An antibody Fv against a phage XkdN-like protein

The surface covered by this antibody was a patch of helices and loops on a phage XkdN-like protein from Exiguobacterium. Every structure and outcome here was computed, and none was confirmed by experiment.

The target sequence: MANQSLIEKLLKRQEEEVKVEVELKGLADTPFYVKLDKALYKELEKEASQTQGEKELPHSVYVERLDALVVVRSLHDHNENPVFTGELYEALGTWDATEIVKKVVTLAEELVIHQAAKECLGFIRLDKVKKENDALKN

The starting design: VH: QVQLVQSGAEVKKPGASVKVSCKAFGYNFTRGNMHWVRQAPGQGLEWVGWIHLVLGQTRYAQKFQGRVTMTRDTSISTAYMELSRLRSDDTAVYYCARSLWINEELTVSWGQGTMVTVSS VL: DIQMTQSPSSVSASVGDRVTIACQASQYIYDQLNWYQQRPGKAPQLLIYKASTLQSGVPSRFSGSGSGTDFTLTINSLQPEDFATYYCQQRYSTPSTFGGGTKLEIK

A model of the two together, with the target as the first chain:
């Protein structure tokens, strides 16, 4: 049945690097890449949830941190080198992702990067299956 | 490979100012940050501030805010730290230290230090 | 400001010993911690950055570990040239504060 085709798709995922090409015209005419796999995302969730010896972290603070960490850790230049590096962090005087994003990333750029990050995490694959099912109904 | 050479020792009276220079040799001065760190006799290291060598932006530790000014002259590859309204507890060796990230590797190069003595 | 607490303030050890120095940050600094060695009468030198990455040319007997708030520097098989004072420094945010130092004395 369709089970073998699904198995083949699942096995192929092991061979593919998870990255999405984006344009960020305000930075360069060259392509950029958003790289974010499930393992990295789980690490970022752990980092975003860290408290400073406090009680529970407010959800809004967690979300803000996680969103910023996704931007800072996933964006790569046309040579696939990280865009956000120690040189930039030192120049800004901070390694805090929320402060970095506020200072040097436009809202439009954040939206582009977050859309690509959703594609990396397989939100597109879930939507693709639903869209394919919907297209078959038509 | 990178060498930072600082100006010589200075003796100052309370209320005076001192300006320490830090000249870089053997590389392009226009990358990285120049940090200033002091060490009182027999004491630990204390961060004073930094200056971005390209942009000229500065950040100072709060205790020095209003008394310290950091500048650079890229044409002669030299950074400066000026400390005003000196008092006896400003007696220390003042170091410049250049921080540079290349390929995610950090390099920190230190000057030899400048002894500043504040005494009446 | 982030306070860095370093312990012990001094330690006496023999050549060949293993020495461990601790550094604690007053808030979460992830891995943004440097270790420096300062020999008497000399400027400090970078040993380790990002908590555990050895600077090029630093002997492998030096190692760093930790993240968050608690960090350690370990010297395996102490050598005579390791007789110095050691400082941690947080590089997470300005002001980039130092620990109080640990003086390593050879017995």

Antibody residues carry the label VH or VL, all others belong to the target, and numbering runs sequentially along each chain. Each mutant was made from the running best and compared with it.

1. The first mutant changed VH Arg31 to Ser, VH Val54 to Leu, VH Ser99 to Val and VH Leu100 to Glu. The starting design could not be placed reliably on the target, so the old contacts were unknown. What the substitutions did, basically, was reduce predicted binding. The placement remained uncertain, leaving no structural explanation.

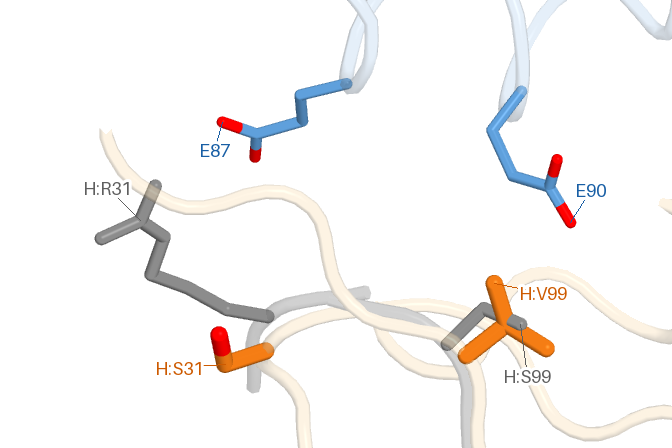
VH Ser99 to Val and VH Arg31 to Ser, with old side chains gray, new ones orange, and target Glu87 and Glu90 blue. Throughout, dashed lines are the polar contacts of just the one model drawn; the text counts only contacts that most of the models share.

2. Next came VL Gln27 to Glu, in CDR-L1, again with no known contacts. Under this substitution, predicted affinity went down. An amide had become a negative charge, but without a dependable complex we could not say what it faced.

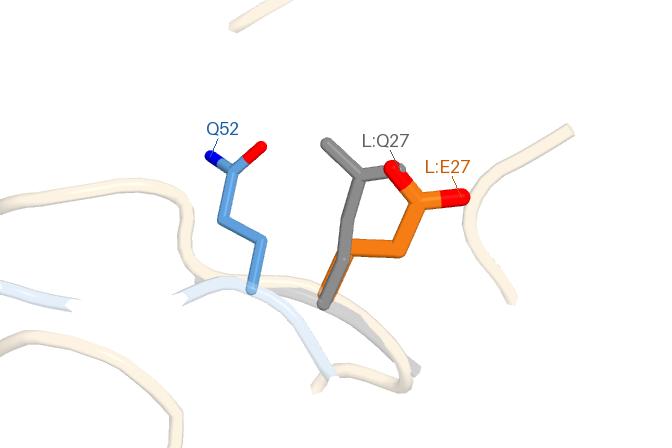
VL Gln27 to Glu, with target Gln52.

3. This mutant took VH Arg31 to Asn and VH Ser99 to Phe, two positions whose partners were still unknown. Predicted affinity worsened. The antibody again had no settled position, and neither substitution could be singled out.

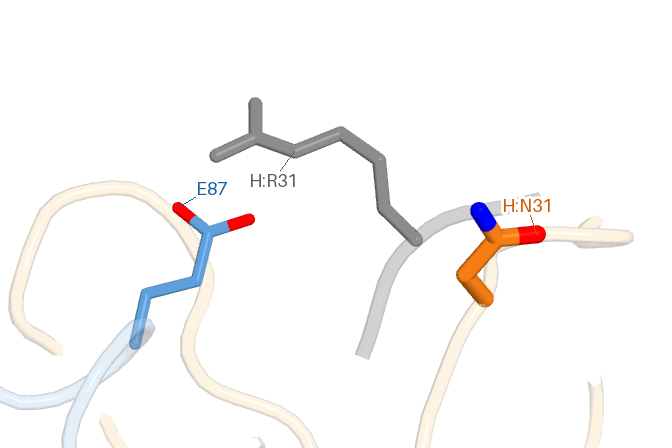
VH Arg31 to Asn, with target Glu87.

4. Here we had VH Asn33 to Thr, in CDR-H1, where the asparagine had no assignable contacts. Set against the target, the mutant showed a large gain in predicted affinity and became the running best. The complex was now well defined, with the threonine resting against target Glu90 and hydrogen-bonding to it. A short, branched side chain probably held its hydroxyl in a good position for that glutamate.

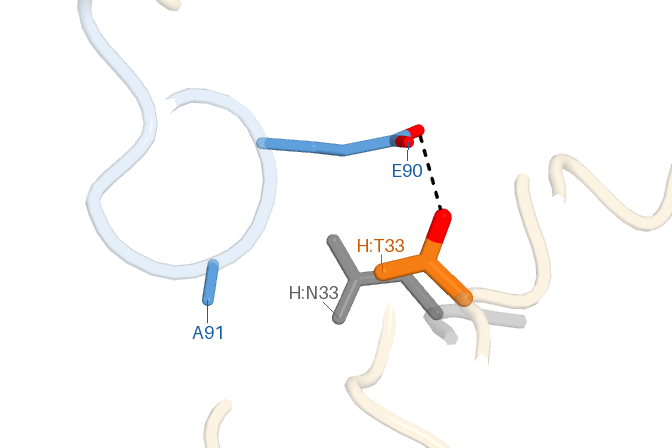
VH Asn33 to Thr, with target Glu90 and Ala91.

5. VL Tyr28 to Thr replaced a CDR-L1 ring that lay against target Glu47 and Gln50. What this did was sharply reduce predicted binding. The antibody lost its defined position, suggesting that in this version of the loop the ring helped to steady it.

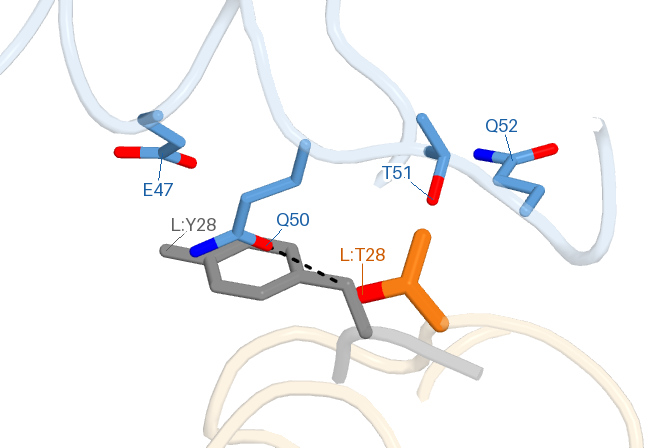
VL Tyr28 to Thr, with target Glu47, Gln50, Thr51 and Gln52.

6. This mutant combined VH Arg31 to Ser, VH Ser99 to Val, VH Glu104 to Asp and VL Thr94 to Ile. The arginine had formed a salt bridge with target Glu87, and the other three had hydrogen-bonded to Glu90, the Gly86 backbone and the Gly93 backbone, respectively. Under these substitutions, predicted affinity fell steeply. No reliable complex emerged, perhaps because several polar links were disturbed at once.

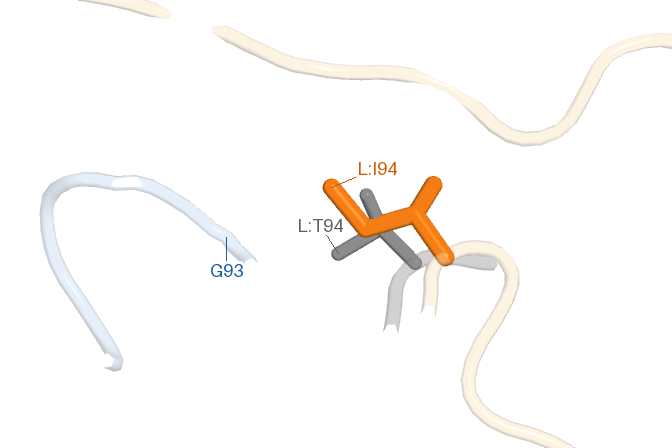
VL Thr94 to Ile, laid onto the earlier design's pose, with target Gly93.

7. Then came VL Gln27 to Asn and VL Ser93 to Asn. The glutamine had leaned on target Gln52, while the serine had only grazed Gly93 and Thr94. Predicted affinity improved, and both substitutions were carried forward. VL Asn27 kept its contact with Gln52 and added a hydrogen bond, and VL Asn93 hydrogen-bonded to target Thr94. Either amide, or both, could have supplied the gain.

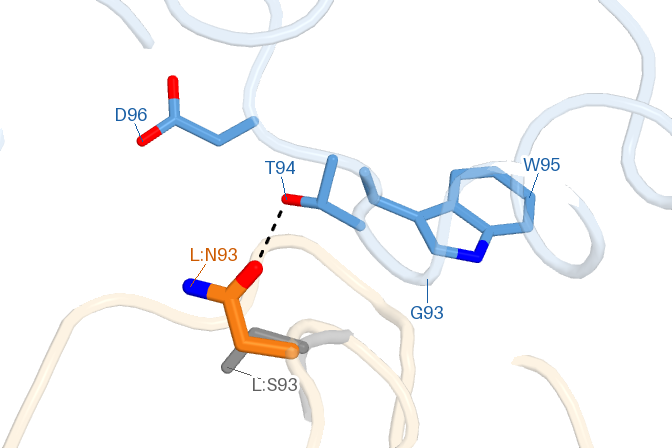
VL Ser93 to Asn, with target Gly93, Thr94, Trp95 and Asp96.

8. The substitutions here were VH Arg31 to Pro, VL Asn27 to Lys, VL Tyr30 to Trp and VL Tyr92 to Arg. The first two positions had engaged target Glu87 and Gln52; VL Tyr30 had touched Arg73 and Trp95, and VL Tyr92 had touched Trp95 and Asp96. The mutant showed a large loss in predicted affinity. Its placement was unresolved, plausibly because it gave up a salt bridge and both tyrosines around Trp95 together.

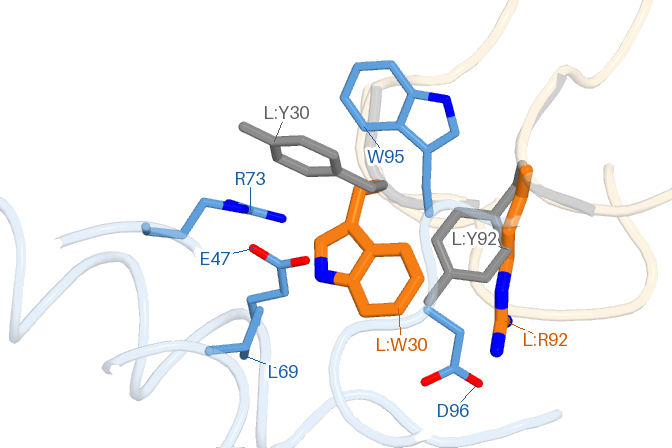
VL Tyr92 to Arg and VL Tyr30 to Trp, laid onto the earlier design's pose, with target Glu47, Leu69, Arg73, Trp95 and Asp96.

9. VL Tyr28 to Thr was paired with VL Thr94 to Leu. The tyrosine had covered target Glu47 and Gln50, and the threonine had met Gly93. What the pair did was greatly weaken predicted binding. VL Leu94 kept the backbone hydrogen bond to Gly93, and VL Thr28 bonded to Gln50. However, VL Tyr30 shifted its packing from Arg73 and Trp95 to Gln50, a possible source of the loss.

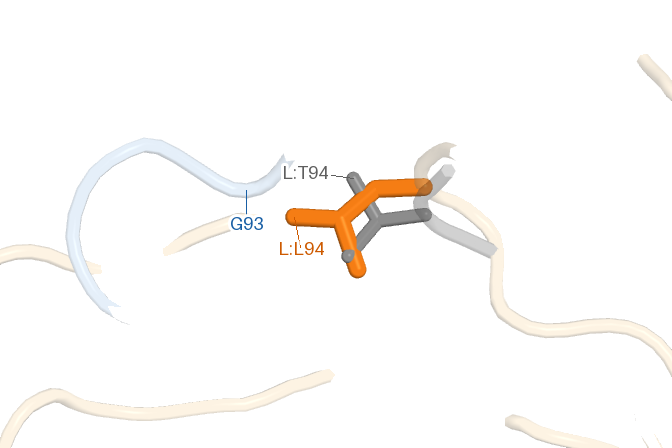
VL Thr94 to Leu, with target Gly93.

10. This mutant carried VH Arg31 to Asn, VH Trp50 to Leu, VL Asn27 to Ser and VL Arg91 to Thr. The arginines had formed salt bridges with target Glu87 and Glu90, the tryptophan had rested on Ala91, and the asparagine had bonded to Gln52. Under these changes, predicted affinity went down. All four new residues merely brushed the target, and fresh hydrogen bonds from CDR-H2 to Glu87 and Ala91 apparently could not compensate.

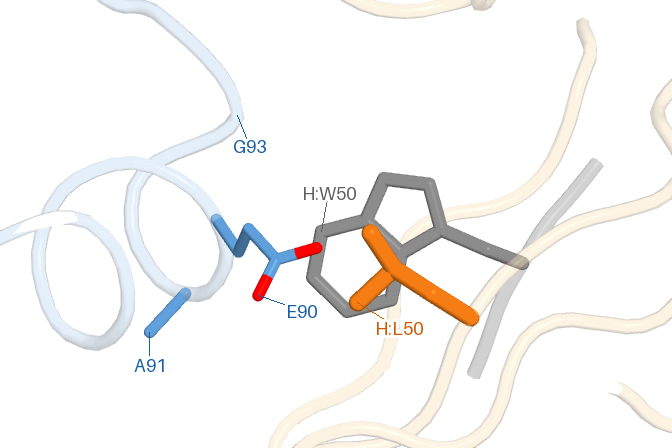
VH Trp50 to Leu, with target Glu90, Ala91 and Gly93.

11. VL Tyr28 to Thr now appeared alone, again removing the ring from target Glu47 and Gln50. Predicted affinity worsened greatly. The threonine scarcely reached Gln50 and Gln52, and VL Tyr30 again traded its packing against Arg73 and Trp95 for Gln50. That shift therefore did not require VL Leu94, and it suggested that one tyrosine had held the other in place.

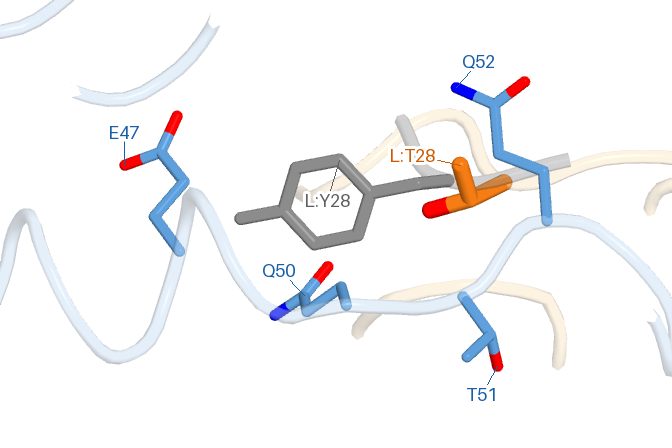
VL Tyr28 to Thr, with target Glu47, Gln50, Thr51 and Gln52.

12. Next were VL Tyr28 to Lys, at the contact with target Glu47 and Gln50, and VL Thr94 to His, at Gly93. This mutant gave a large loss in computed affinity. The lysine bonded to Gln50, but the histidine lacked the backbone bond to Gly93, VL Tyr30 left Trp95, and VH Ser99 lost its bond to Glu90. The disturbance seemed to reach both chains.

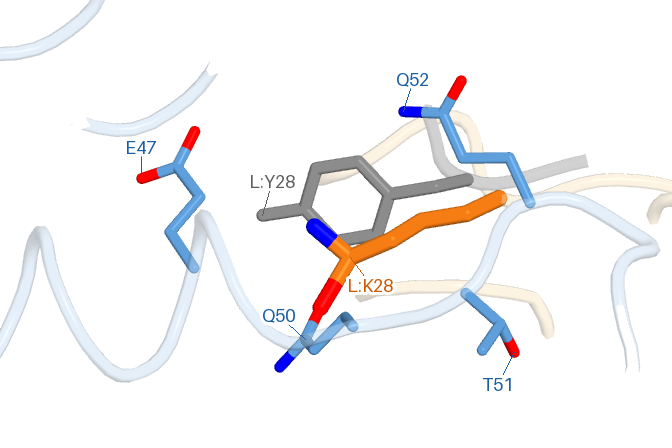
VL Tyr28 to Lys, with target Glu47, Gln50, Thr51 and Gln52.

13. Here VH Asn103 to Gly joined VL Asn27 to Gln, VL Asn93 to Ile and VL Thr94 to Leu. The VH residue had no lasting contact, while the VL residues had bonded to target Gln52, Thr94 and Gly93, respectively. What the set did was reduce predicted binding. The backbone bond to Gly93 survived, but the other two bonds vanished, VH Glu104 left Thr85 and Gly86, and VL Tyr30 left Trp95. Any of these losses might have contributed.

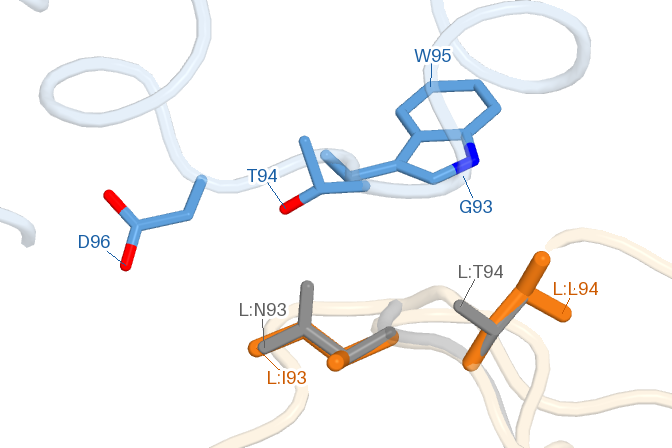
VL Asn93 to Ile and VL Thr94 to Leu, with target Gly93, Thr94, Trp95 and Asp96.

14. This mutant combined VH Ser99 to Val, VL Tyr28 to Thr, VL Tyr30 to Ser and VL Thr94 to Leu. The serine had bonded to target Glu90, the tyrosines had spanned Glu47, Gln50, Arg73 and Trp95, and the threonine had met Gly93. Under these substitutions, predicted affinity went up, and all four entered the running best. VH Val99 lay against Glu90, VL Leu94 retained Gly93, and VL Thr28 and VL Ser30 hydrogen-bonded to Gln50 and Glu47. Framework VL Thr69 replaced VL Asn27 in packing against Gln52, while VH Trp101 lost a hydrogen bond to Glu90. Shrinking both tyrosines together may have allowed CDR-L1 a different fit, though this mutant alone could not divide the credit.

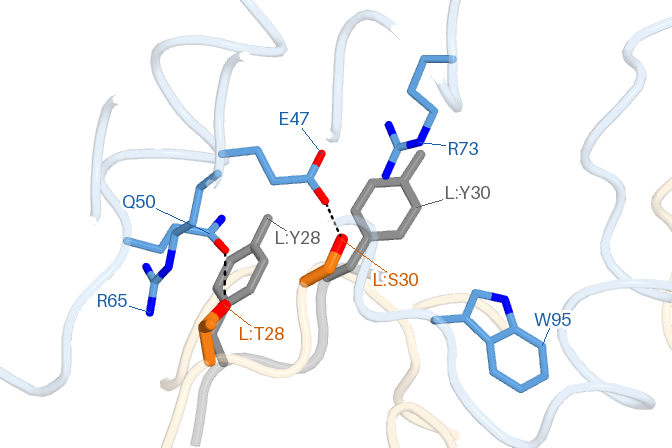
VL Tyr30 to Ser and VL Tyr28 to Thr, with target Glu47, Gln50, Arg65, Arg73 and Trp95.

15. VL Ser30 to Tyr put a ring back where the serine had bonded to target Glu47. Predicted affinity worsened. The tyrosine touched Glu47 and Gln50 and bonded to the Glu47 backbone, but it did not regain Arg73 or Trp95, and VL Thr69 lost Gln52. Beside VL Thr28, the smaller side chain apparently fitted better.

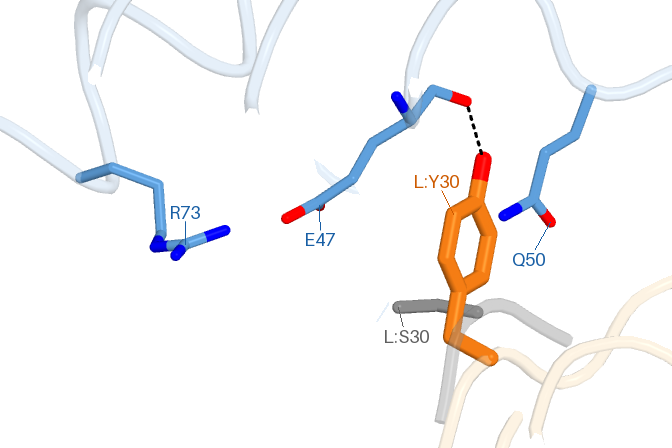
VL Ser30 to Tyr, with target Glu47, Gln50 and Arg73.

16. VL Arg91 to Lys altered the CDR-L3 residue that formed a salt bridge with target Glu90. The mutant showed essentially no change in predicted affinity, and the running best kept its arginine. Lysine made the same bridge, suggesting that the positive charge mattered more than the shape carrying it.

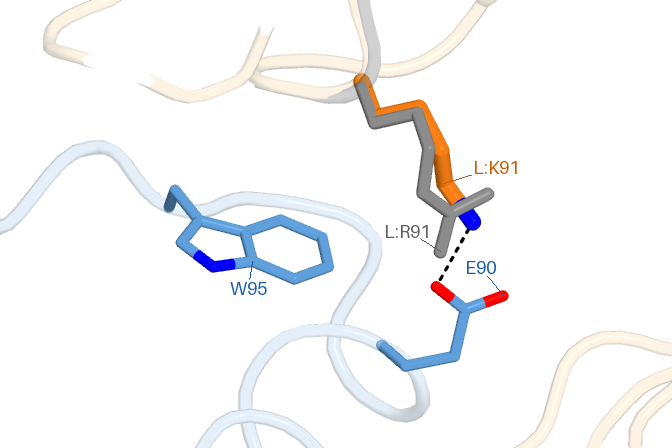
VL Arg91 to Lys, with target Glu90 and Trp95.

17. VH Arg59 to Met came with VH Trp101 to Ser. The arginine had bonded to the target's Leu92 backbone, close to the like charge of Lys103, and the tryptophan had spread across Gly86, Glu87, Glu90 and Trp95. What the pair did was sharply reduce predicted binding. Methionine found no stable partner, serine kept only Gly86, and both VH His35 and VH Val99 lost Glu90. Removing the broad ring may have loosened that region, although the two substitutions were never separated.

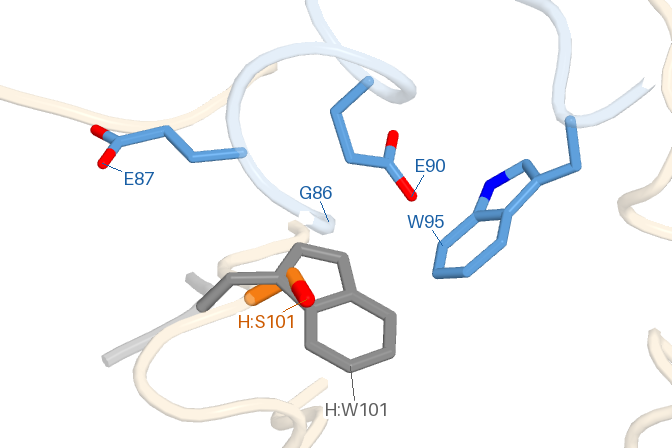
VH Trp101 to Ser, with target Gly86, Glu87, Glu90 and Trp95.

The best design overall was mutant 14, which had a confidently modelled interface and was predicted to bind far better than the start. It carried Thr33 and Val99 in VH, and Asn27, Thr28, Ser30, Asn93 and Leu94 in VL.

Its sequence: VH: QVQLVQSGAEVKKPGASVKVSCKAFGYNFTRGTMHWVRQAPGQGLEWVGWIHLVLGQTRYAQKFQGRVTMTRDTSISTAYMELSRLRSDDTAVYYCARVLWINEELTVSWGQGTMVTVSS VL: DIQMTQSPSSVSASVGDRVTIACQASNTISDQLNWYQQRPGKAPQLLIYKASTLQSGVPSRFSGSGSGTDFTLTINSLQPEDFATYYCQQRYNLPSTFGGGTKLEIK

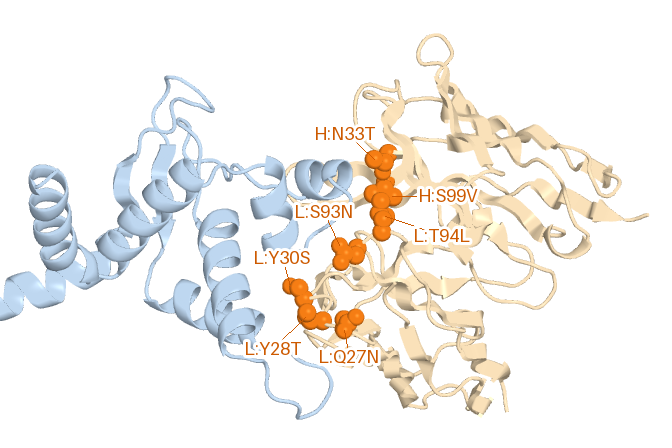
The whole final complex, with the target pale blue, the binder pale orange, and side chains that differ from the start as orange spheres.

So what did this target want? Above all, the predictions favored a well-surrounded Glu90, with a small hydroxyl from VH Thr33, a hydrogen bond from VH His35, and a positive charge, arginine or lysine, at VL position 91. Around that centre, the favored design set VH Arg31 against Glu87 and laid the rings of VH Trp50, VH Trp101 and VL Tyr92 over the stretch from Gly86 to Asp96. VL Asn93 offered an amide to target Thr94, and VL position 94 a backbone bond to Gly93. These surrounding positions were only ever changed in groups, so their individual worth remained uncertain.

Toward Glu47 and Gln50, the predictions favored treating VL positions 28 and 30 as a pair, with small hydroxyl residues at both in the best design. They argued against removing VL Tyr28 while VL Tyr30 remained, and against combinations that stripped away the salt bridges or the aromatic cover around Glu87, Glu90 and Trp95.